Antibody Fv designs against a KTSC domain-containing protein

The target is a KTSC domain-containing protein from Gammaproteobacteria.

Target sequence: MTEWVSVSSTAICRIGYDAESMRMYIDFKDSDPVYTFCRVPENVFREFISARSVGRYYHQYIKDRYDC

Starting Fv, with heavy (HC) and light (LC) chains each numbered sequentially: VH: EVQLVESGAEVKKPGASVKVSCKASGYTSTNYFMHWVRQAPGQRLEWMGWIYFYSGTTKYSQKFQDRVTITRDTSASTAYMELSSLRSEDTAIYYCAREPPVIPGVPPDGLYNVMAYWGQGTLVTVSS VL: QSALTQPASVSGSPGQSITISCTGTSSDIGSGSRLSWFQQHPGKAPKLMLYDASKRPSGVSSRFSGSKSGNTASLTISGLQAEDEADYYCSSFIKGDDPVFGGGTKLTVL

The two are predicted to dock like this:
């Protein structure tokens, strides 16, 4: 179902992905809600969790692109 | 350049099914969304569903979800739309339309979530 | 399925400017939506003319411009030419939701 990956980041705790729905979830540090993103290709999720800087990747490639 | 070529016109009786194909050529990858959109004579464009070509993940319009099936064959670079339980109201031109590909790590230029490339259309006529 | 409202027809003379409106709800046209305009000549597939409300893909004339304010988008065609006679559709692609189309506007060049 949803694959959760803990990441090393000052801003993000973990990133979840559900390949059947193409939904991605981000659990931000110091924020209560888990944020949902839609129509996210699996290869984007894989690159995101493997990025040298997860926080910078989010800002450059995720933010404002996959909002539901 | 991307070209989408659809299968030929079809004539069907009520209650039958039709399957339209859409073959992509040019600079093709599998990392893109393909849509099916229909247009009855004199009517607006009507979205039916999309498929993410790489994974085969689909989303259907609520109107069509019980009768439409969208599939693809990655080795043939071809998407398919099958509509079952045909009625005369299903007489329409059926278009495939493709979004620009998603390329990981490349910043968007704003050309995303848009039906940028269209097939020529397939006329499906349903008559008793 | 939500619908975007367009005038049924507009007309203009060669050389004039015309504007086609597209009105929806805040969920259809608001700040989160991706708004596009398509041109469709008789017997042909739609062609993308504008995306993200105002941006032109390569190969589309600068005579085509667009704007969005509130729940209304506008397509403006300047220097009207005979070949601009076509049907024009707006479309809204809400992030993670279903695309919707306007009813279309028939442009006649007199």
């Amino acid at each position: 179902m949803t694959e959760w990956v803990s990441v090393s980041s000052t801003a993000i705790c973990r990133i979840g992905y559900d390949a059947e729905s193409m939904r991605m979830y981000i659990d931000f540090k110091d924020s209560d809600p888990v944020y949902t993103f839609c129509r996210v290709p699996e290869n984007v999720f894989r690159e995101f969790i493997s990025a040298r800087s997860v926080g910078r990747y989010y800002h450059q490639y995720i933010k404002d692109r996959y909002d539901c | 350049e991307v070209q989408l070529v659809e299968s030929g016109a079809e004539v069907k009786k009520p209650g039958a099914s039709v399957k339209v194909s859409c073959k992509a050529s040019g600079y093709t990858s599998t990392n893109y969304f393909m849509h099916w959109v229909r247009q009855a004579p004199g009517q607006r464009l009507e979205w039916m569903g999309w498929i993410y070509f790489y994974s085969g993940t689909t989303k259907y319009s609520q109107k069509f979800q019980d009768r439409v099936t969208i599939t693809r064959d990655t080795s043939a670079s071809t998407a398919y739309m099958e509509l079952s339980s045909l009625r005369s109201e299903d007489t329409a031109i059926y278009y495939c339309a493709r979004e620009p590909p998603v390329i990981p790590g490349v910043p968007p230029d704003g050309l995303y979530n848009v039906m940028a490339y269209w097939g020529q259309g397939t006329l499906v006529t349903v008559s008793s | 399925q939500s619908a975007l409202t367009q005038p049924a027809s507009v007309s203009g003379s060669p050389g004039q400017s015309i504007t086609i409106s597209c009105t929806g709800t805040s969920s259809d046209i608001g700040s989160g939506s991706r708004l596009s305009w398509f041109q469709q000549h008789p017997g042909k597939a739609p062609k993308l003319m504008l995306y993200d409300a105002s941006k032109r893909p390569s190969g589309v004339s600068s005579r085509f411009s667009g704007s969005k304010s509130g729940n209304t988008a506008s397509l403006t065609i300047s220097g009207l030419q005979a070949e601009d006679e076509a049907d024009y559709y707006c479309s809204s692609f809400i992030k993670g939701d279903d695309p919707v189309f306007g009813g279309g506007t028939k442009l006649t060049v007199l």

All structures and binding outcomes here are computational predictions, and none has been measured.

For the binder carrying HC P104S, predicted association with the target is on par with the starting design. The proline in CDR-H3 packs against target N43, whereas the serine hydrogen bonds to N43 and E47, both in a target helix. Exposed polar groups already bond well with water, which may be why the new bonds bring no net benefit. The starting design remains the running best.

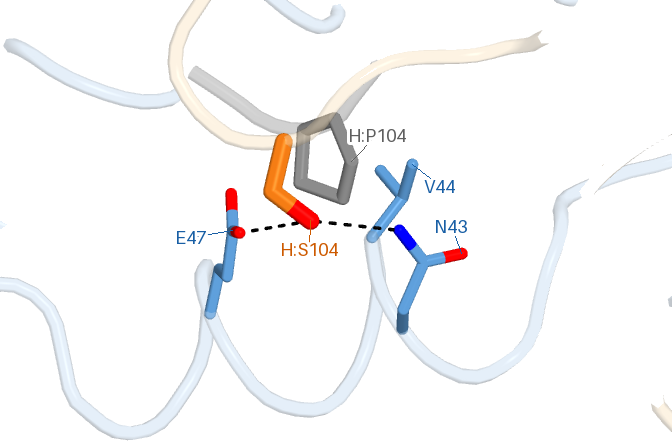
HC P104S near target N43, V44 and E47, with the old side chain in gray, the new one in orange and target residues in blue. Only one of the repeated predictions is pictured each time, with dashes for its possible hydrogen bonds; the description keeps to bonds found in a majority of the models.

Once LC K95L is made, the modelled interaction with the target is strengthened. The lysine in CDR-L3 only grazes target D67 and C68, while the leucine settles against C38, R39 and Y66. A branched hydrocarbon suits the cysteine, the aromatic ring and the aliphatic stem of the arginine, so the gain probably comes from covering that surface. This design becomes the running best.

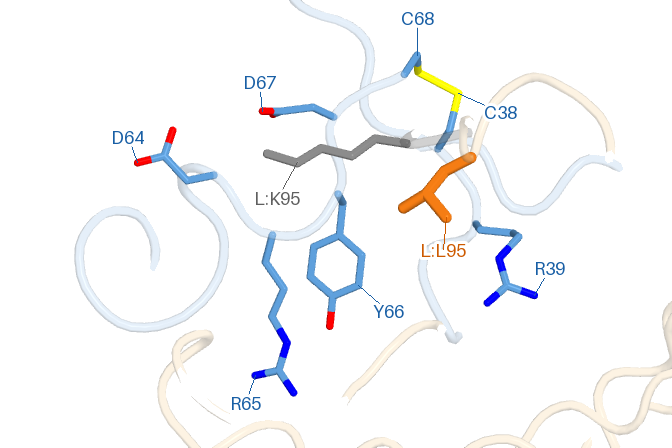
LC K95L with target C38, R39 and the stretch from D64 to C68.

In comparison to the running best, the binder carrying LC L95S and LC D98E shows a loss of predicted affinity. The serine gives up the leucine's packing and only skims target R23, C38 and C68. LC position 98 makes no lasting contact with either acid. A salt bridge appears between LC D97 and target R23, but the design still falls behind. Lost packing is the likelier cause, although the edits are not separated, and neither is kept.

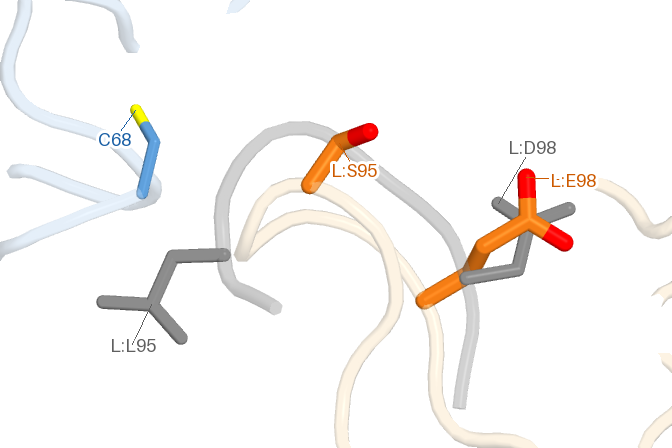
LC L95S and LC D98E with target C68, the old binder overlaid on the new pose.

With HC T57V and LC I94V together, the binder's computed hold on the target is tighter. In CDR-H2, valine rests on target M22 as threonine did, with a methyl in place of the hydroxyl, a reasonable match for methionine. LC position 94 only brushes target C68 before and after. Elsewhere, HC N31 gains packing on target N43, HC Y52 bonds to the backbone of target E42, and the HC V102 backbone bonds to N43, while HC P104 leaves target V44. The benefit could come from either edit or from this wider adjustment. Both edits enter the running best.

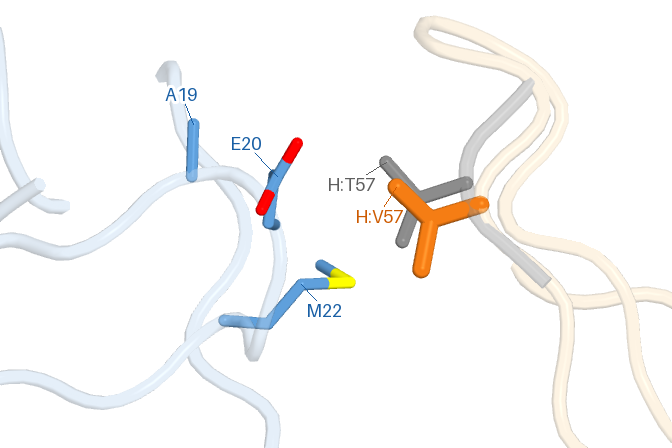
HC T57V beside target A19, E20 and M22.

The predicted interface for HC N31F with HC Y112Q is better than that of the running best. In CDR-H1, phenylalanine keeps the contact with target N43 and offers it a broad, flat face. In CDR-H3, glutamine gives up the tyrosine's packing on target R65. HC Y52 switches its hydrogen bond from the E42 backbone to N43, and two other bonds disappear, from the HC V102 backbone to N43 and from HC N113 to the R65 backbone. With so much lost, the contacts do not readily explain the gain, and neither edit can take sole credit. Both are carried forward.

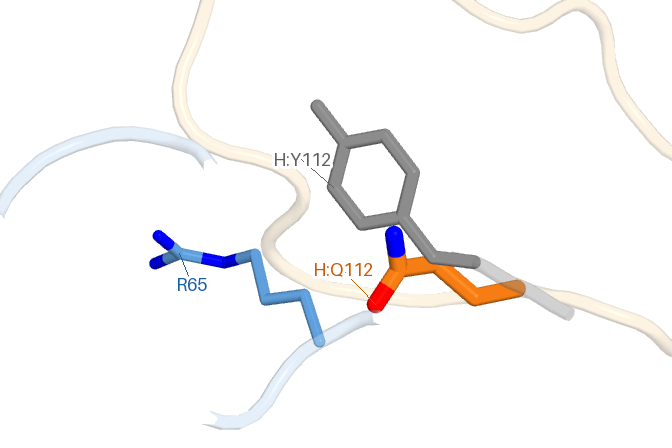
HC Y112Q and target R65.

The variant with HC H35W and HC V57W shows much poorer predicted binding. W57 spreads over target E20, S21 and M22 and bonds to the E20 backbone, and HC P108 picks up target Y61. Position 35 in CDR-H1 remains at the fringe of target R39. These added contacts do not account for the loss. Position 35 usually points toward the junction of the two antibody chains, where tryptophan could be crowded, but the bulk at 57 could also be responsible. Both edits are dropped.

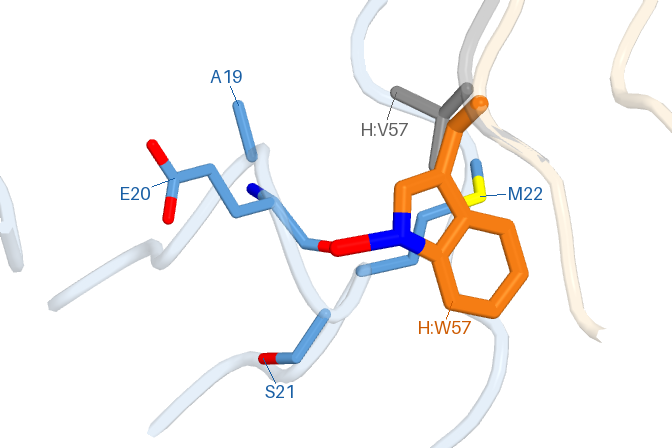
HC V57W with target A19, E20, S21 and M22.

For the binder carrying HC F33V and LC F93L, predicted association is strongly disfavored relative to the running best. No reliable pose emerges, so the new contacts are unknown. In the running best, HC F33 in CDR-H1 lies against target M22 and R39, and LC F93 in CDR-L3 also lies against R39. Aromatic rings pair well with both methionine and arginine, and removing two at once plausibly strips away much of the support around R39. Neither edit is retained.

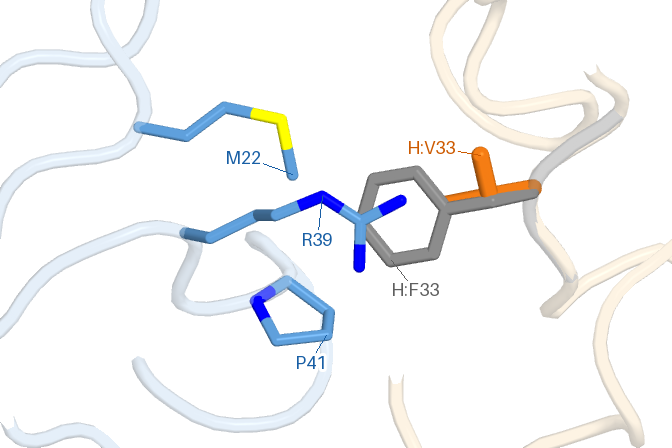
HC F33V overlaid on the earlier design's pose, with target M22, R39 and P41.

Once HC F33D and HC P107Y are made, the modelled interaction is severely undermined, and the binder has no dependable placement. Aspartate might seem a natural partner for target R39, but it cannot replace a ring against M22, and HC E99 already supplies a salt bridge to that arginine. The other edit replaces a proline that sits on target Y61 and may alter the shape of CDR-H3. Either could contribute, and the running best is unchanged.

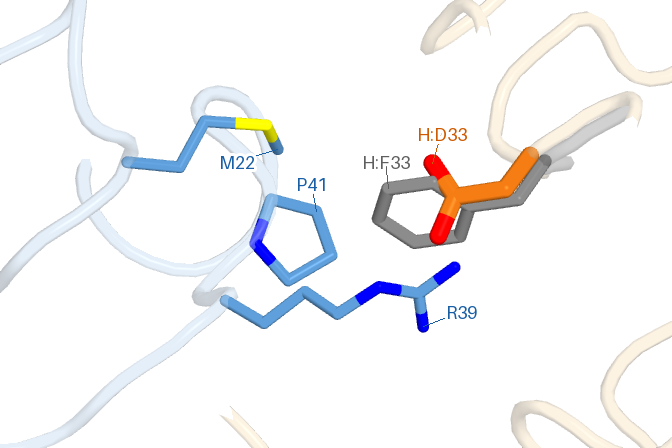
HC F33D placed on the earlier design's pose, with target M22, R39 and P41.

In comparison to the running best, the binder carrying HC Y52R and HC G105D shows a large loss of predicted affinity. Its pose is too uncertain to interpret. Y52 in CDR-H2 had packed on target M22 and P41 while bonding to N43, a combination that a flexible, charged arginine is unlikely to reproduce. G105 in CDR-H3 had bonded through its backbone to target E47 and Y61, and aspartate there could restrict the loop and bring like charges together. Both explanations are plausible, and both edits are set aside.

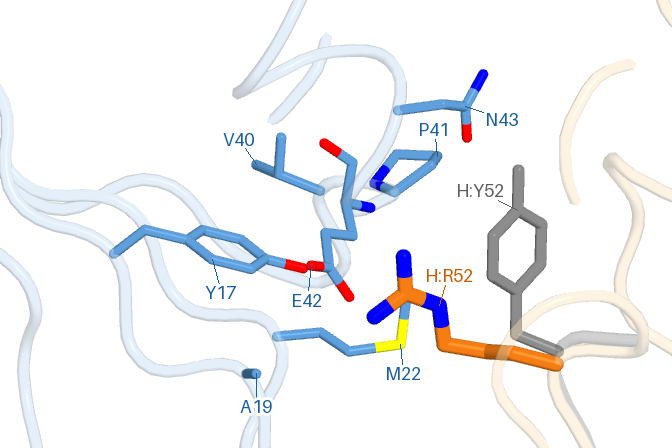
HC Y52R overlaid on the earlier design's pose, with target Y17, A19, M22 and V40 through N43.

With HC F33Y alone, the computed hold on the target is looser. Tyrosine preserves the packing on target M22 and R39 and adds a hydrogen bond to the R39 backbone, so the contacts give no obvious reason for the decline. The hydroxyl may cost more in lost water or local crowding than its bond returns. Taken with the valine and aspartate designs, this suggests a site that prefers an unsubstituted aromatic ring. F33 stays.

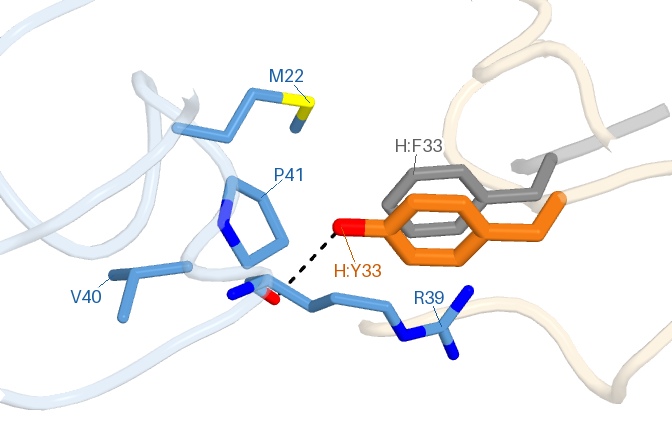
HC F33Y with target M22, R39, V40 and P41.

The predicted interface for HC F33Y combined with LC G96L is far worse than that of the running best. The tyrosine makes the same contacts as it does alone. In CDR-L3, glycine had been marginally in reach of target R23, C38 and C68, and leucine gains no real packing, only skirting the two cysteines. Since the drop exceeds that for F33Y alone, G96L appears to add its own penalty, perhaps because the loop needs glycine's backbone freedom. Neither edit is kept.

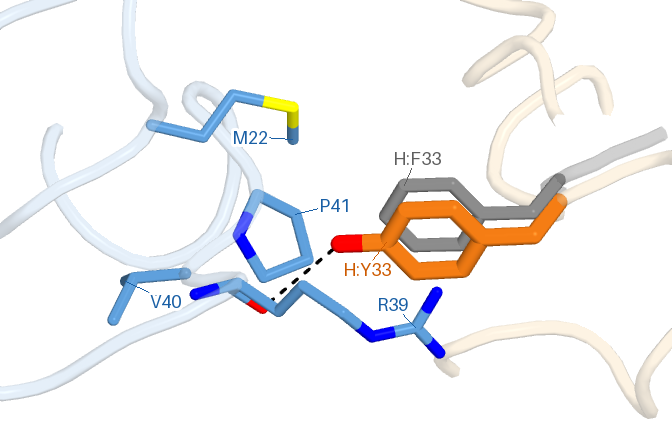
HC F33Y, from the design that also carries LC G96L, with target M22, R39, V40 and P41.

The LC R34M variant shows essentially unchanged predicted binding. The arginine in CDR-L1 makes only glancing contact with target R65 and D67, and the methionine has no persistent partner. The charge here seems to contribute little at the edge of the site. The running best retains R34.

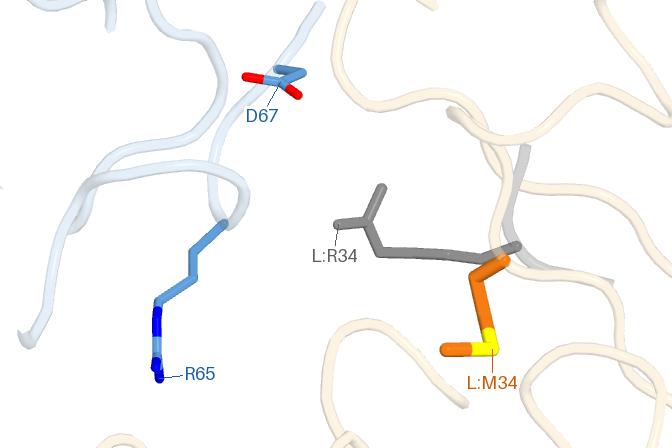
LC R34M with target R65 and D67.

For the binder carrying HC F31H and LC F93L, predicted association is about level with the running best. Histidine keeps a flat ring on target N43, while leucine largely loses the contact with target R39. HC Y52 returns its hydrogen bond from N43 to the E42 backbone, HC Y54 packs on E42, and the HC V102 backbone regains its bond to N43. These gains may offset a small loss. Because F93L is tolerated here, HC F33V looks like the main suspect in their earlier pairing, though the backgrounds differ. Neither edit is adopted.

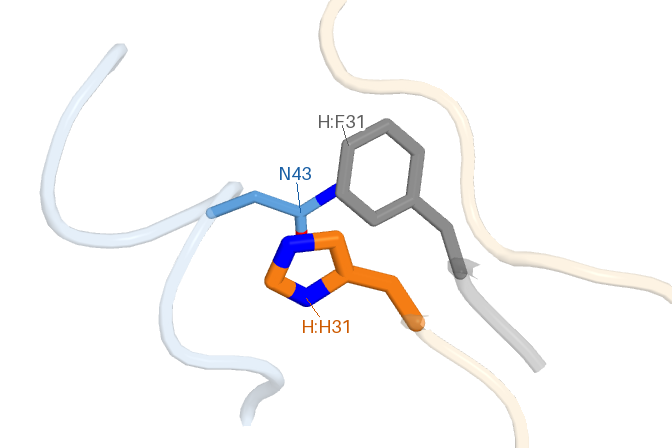
HC F31H and target N43.

Once HC W50S and HC P107N are made, the modelled interaction is roughly preserved. The tryptophan in CDR-H2 had covered target M22 and R39, and the proline had rested on target Y61, yet neither replacement keeps a stable contact. HC P104 now packs on Y61, which may compensate in part. The contacts do not explain why losing so large a ring costs so little, but they do caution against treating every contacting residue as essential. The running best stands.

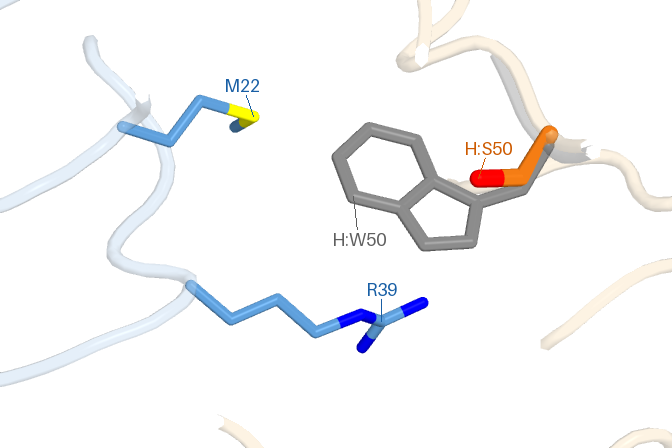
HC W50S with target M22 and R39.

In comparison to the running best, the binder carrying LC V94G shows a large loss of predicted affinity. Both residues merely graze target C68, so the effect is probably indirect. Neighboring LC L95 loses target R39, HC F31 and HC Y52 lose their respective packing and hydrogen bond with target N43, and HC K59 comes close to the like-charged target R23. New packing of HC Q112 on target R65 and LC D97 on R39 does not rescue it. A branched side chain, whether isoleucine or valine, may brace CDR-L3 in a way glycine cannot. V94 is retained.

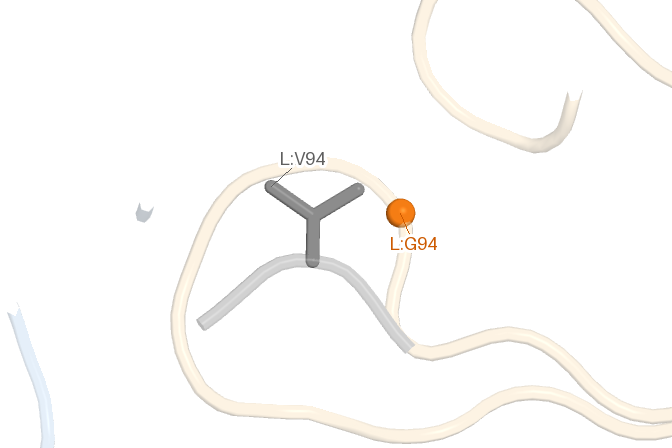
LC V94G, with the old binder overlaid on the new pose and no target residue near enough to draw.

With HC L111G and LC L95K, the computed hold on the target is looser. Position 111 in CDR-H3 has no sustained target contact as either residue. Restoring lysine at LC 95 removes the packing on target C38, R39 and Y66 and leaves only a faint touch on C68. HC Q112 gains packing and a hydrogen bond to the backbone at target R65, and LC R34 bonds to the backbone of target D64, without making up the difference. The result agrees with the earlier gain from leucine, although glycine at HC 111 may also matter. Both edits are discarded.

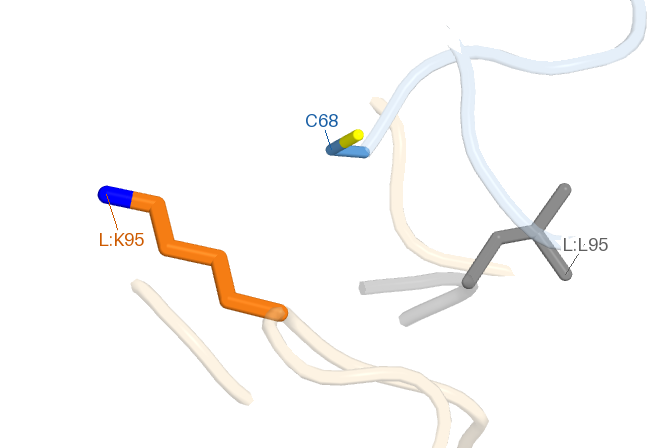
LC L95K and target C68, with the old binder overlaid on the new pose.

The predicted interface for HC E99D with HC P107R is far worse than that of the running best. Aspartate in CDR-H3 keeps the charge but is one methylene shorter, and the salt bridge to target R39 is lost. Arginine at 107 abandons target Y61 and finds no steady partner. LC F93 also loses R39, while HC P108 gains packing on Y61 and a backbone bond to target Y66, and HC Q112 bonds to the R39 backbone. Since a design with asparagine at 107 holds level, the missing salt bridge is the more persuasive cause, though a penalty specific to arginine remains possible. Neither edit is kept.

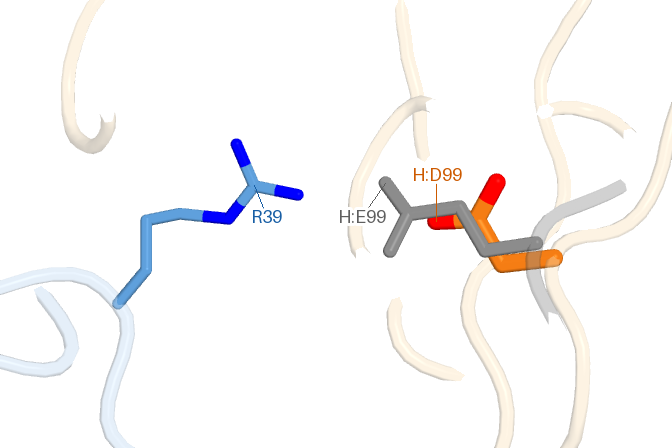
HC E99D and target R39.

The best design overall carries HC N31F, HC T57V, HC Y112Q, LC I94V and LC K95L. It is predicted to bind far better than the starting Fv, with a confidently modelled interface.

Final sequence: VH: EVQLVESGAEVKKPGASVKVSCKASGYTSTFYFMHWVRQAPGQRLEWMGWIYFYSGVTKYSQKFQDRVTITRDTSASTAYMELSSLRSEDTAIYYCAREPPVIPGVPPDGLQNVMAYWGQGTLVTVSS VL: QSALTQPASVSGSPGQSITISCTGTSSDIGSGSRLSWFQQHPGKAPKLMLYDASKRPSGVSSRFSGSKSGNTASLTISGLQAEDEADYYCSSFVLGDDPVFGGGTKLTVL

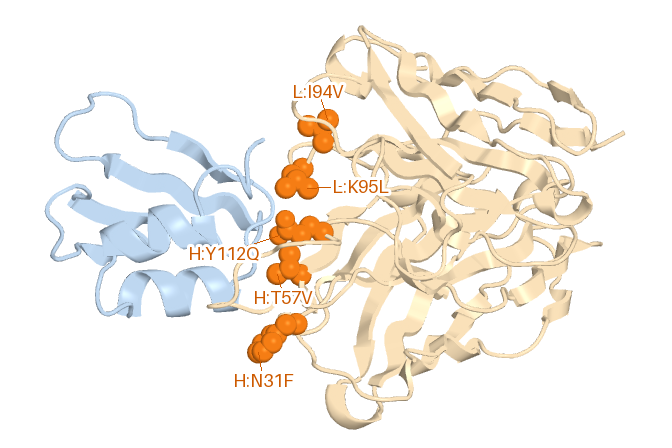
The final complex, with the target in pale blue, the binder in pale orange and side chains that differ from the start as orange spheres.

The predictions favor a binder organized around target R39 and the nearby M22. That means phenylalanine at HC 33 against both, and glutamate at HC 99, long enough to form the salt bridge, with HC N113 adding a hydrogen bond to R39. Leucine at LC 95 covers target C38, R39 and Y66 and is the one gain traced to a single edit. HC W50 and LC F93 also pack on R39, but each can be replaced in at least one combination without a clear predicted cost.

Around this center, the favored design has valine at HC 57 on target M22, tyrosine at HC 52 spanning M22, P41 and N43, and a flat ring at HC 31 on N43. Glycine at HC 105 presents its backbone to target E47 and Y61. Support for these choices comes from paired edits and is less certain. In CDR-L3, the models favor a branched residue at LC 94 and glycine at LC 96, even though neither makes much contact.

The predictions argue against replacing HC F33, even with tyrosine, putting lysine or serine at LC 95, or removing the side chain at LC 94. They also disfavor the combinations that shorten HC E99, put tryptophans at HC 35 and 57, or charge HC 52 and 105. Extra hydrogen bonds and salt bridges often appear in designs that do no better, so the computed preference is for well-fitted nonpolar packing around the existing R39 salt bridge, with the loops that deliver it kept intact.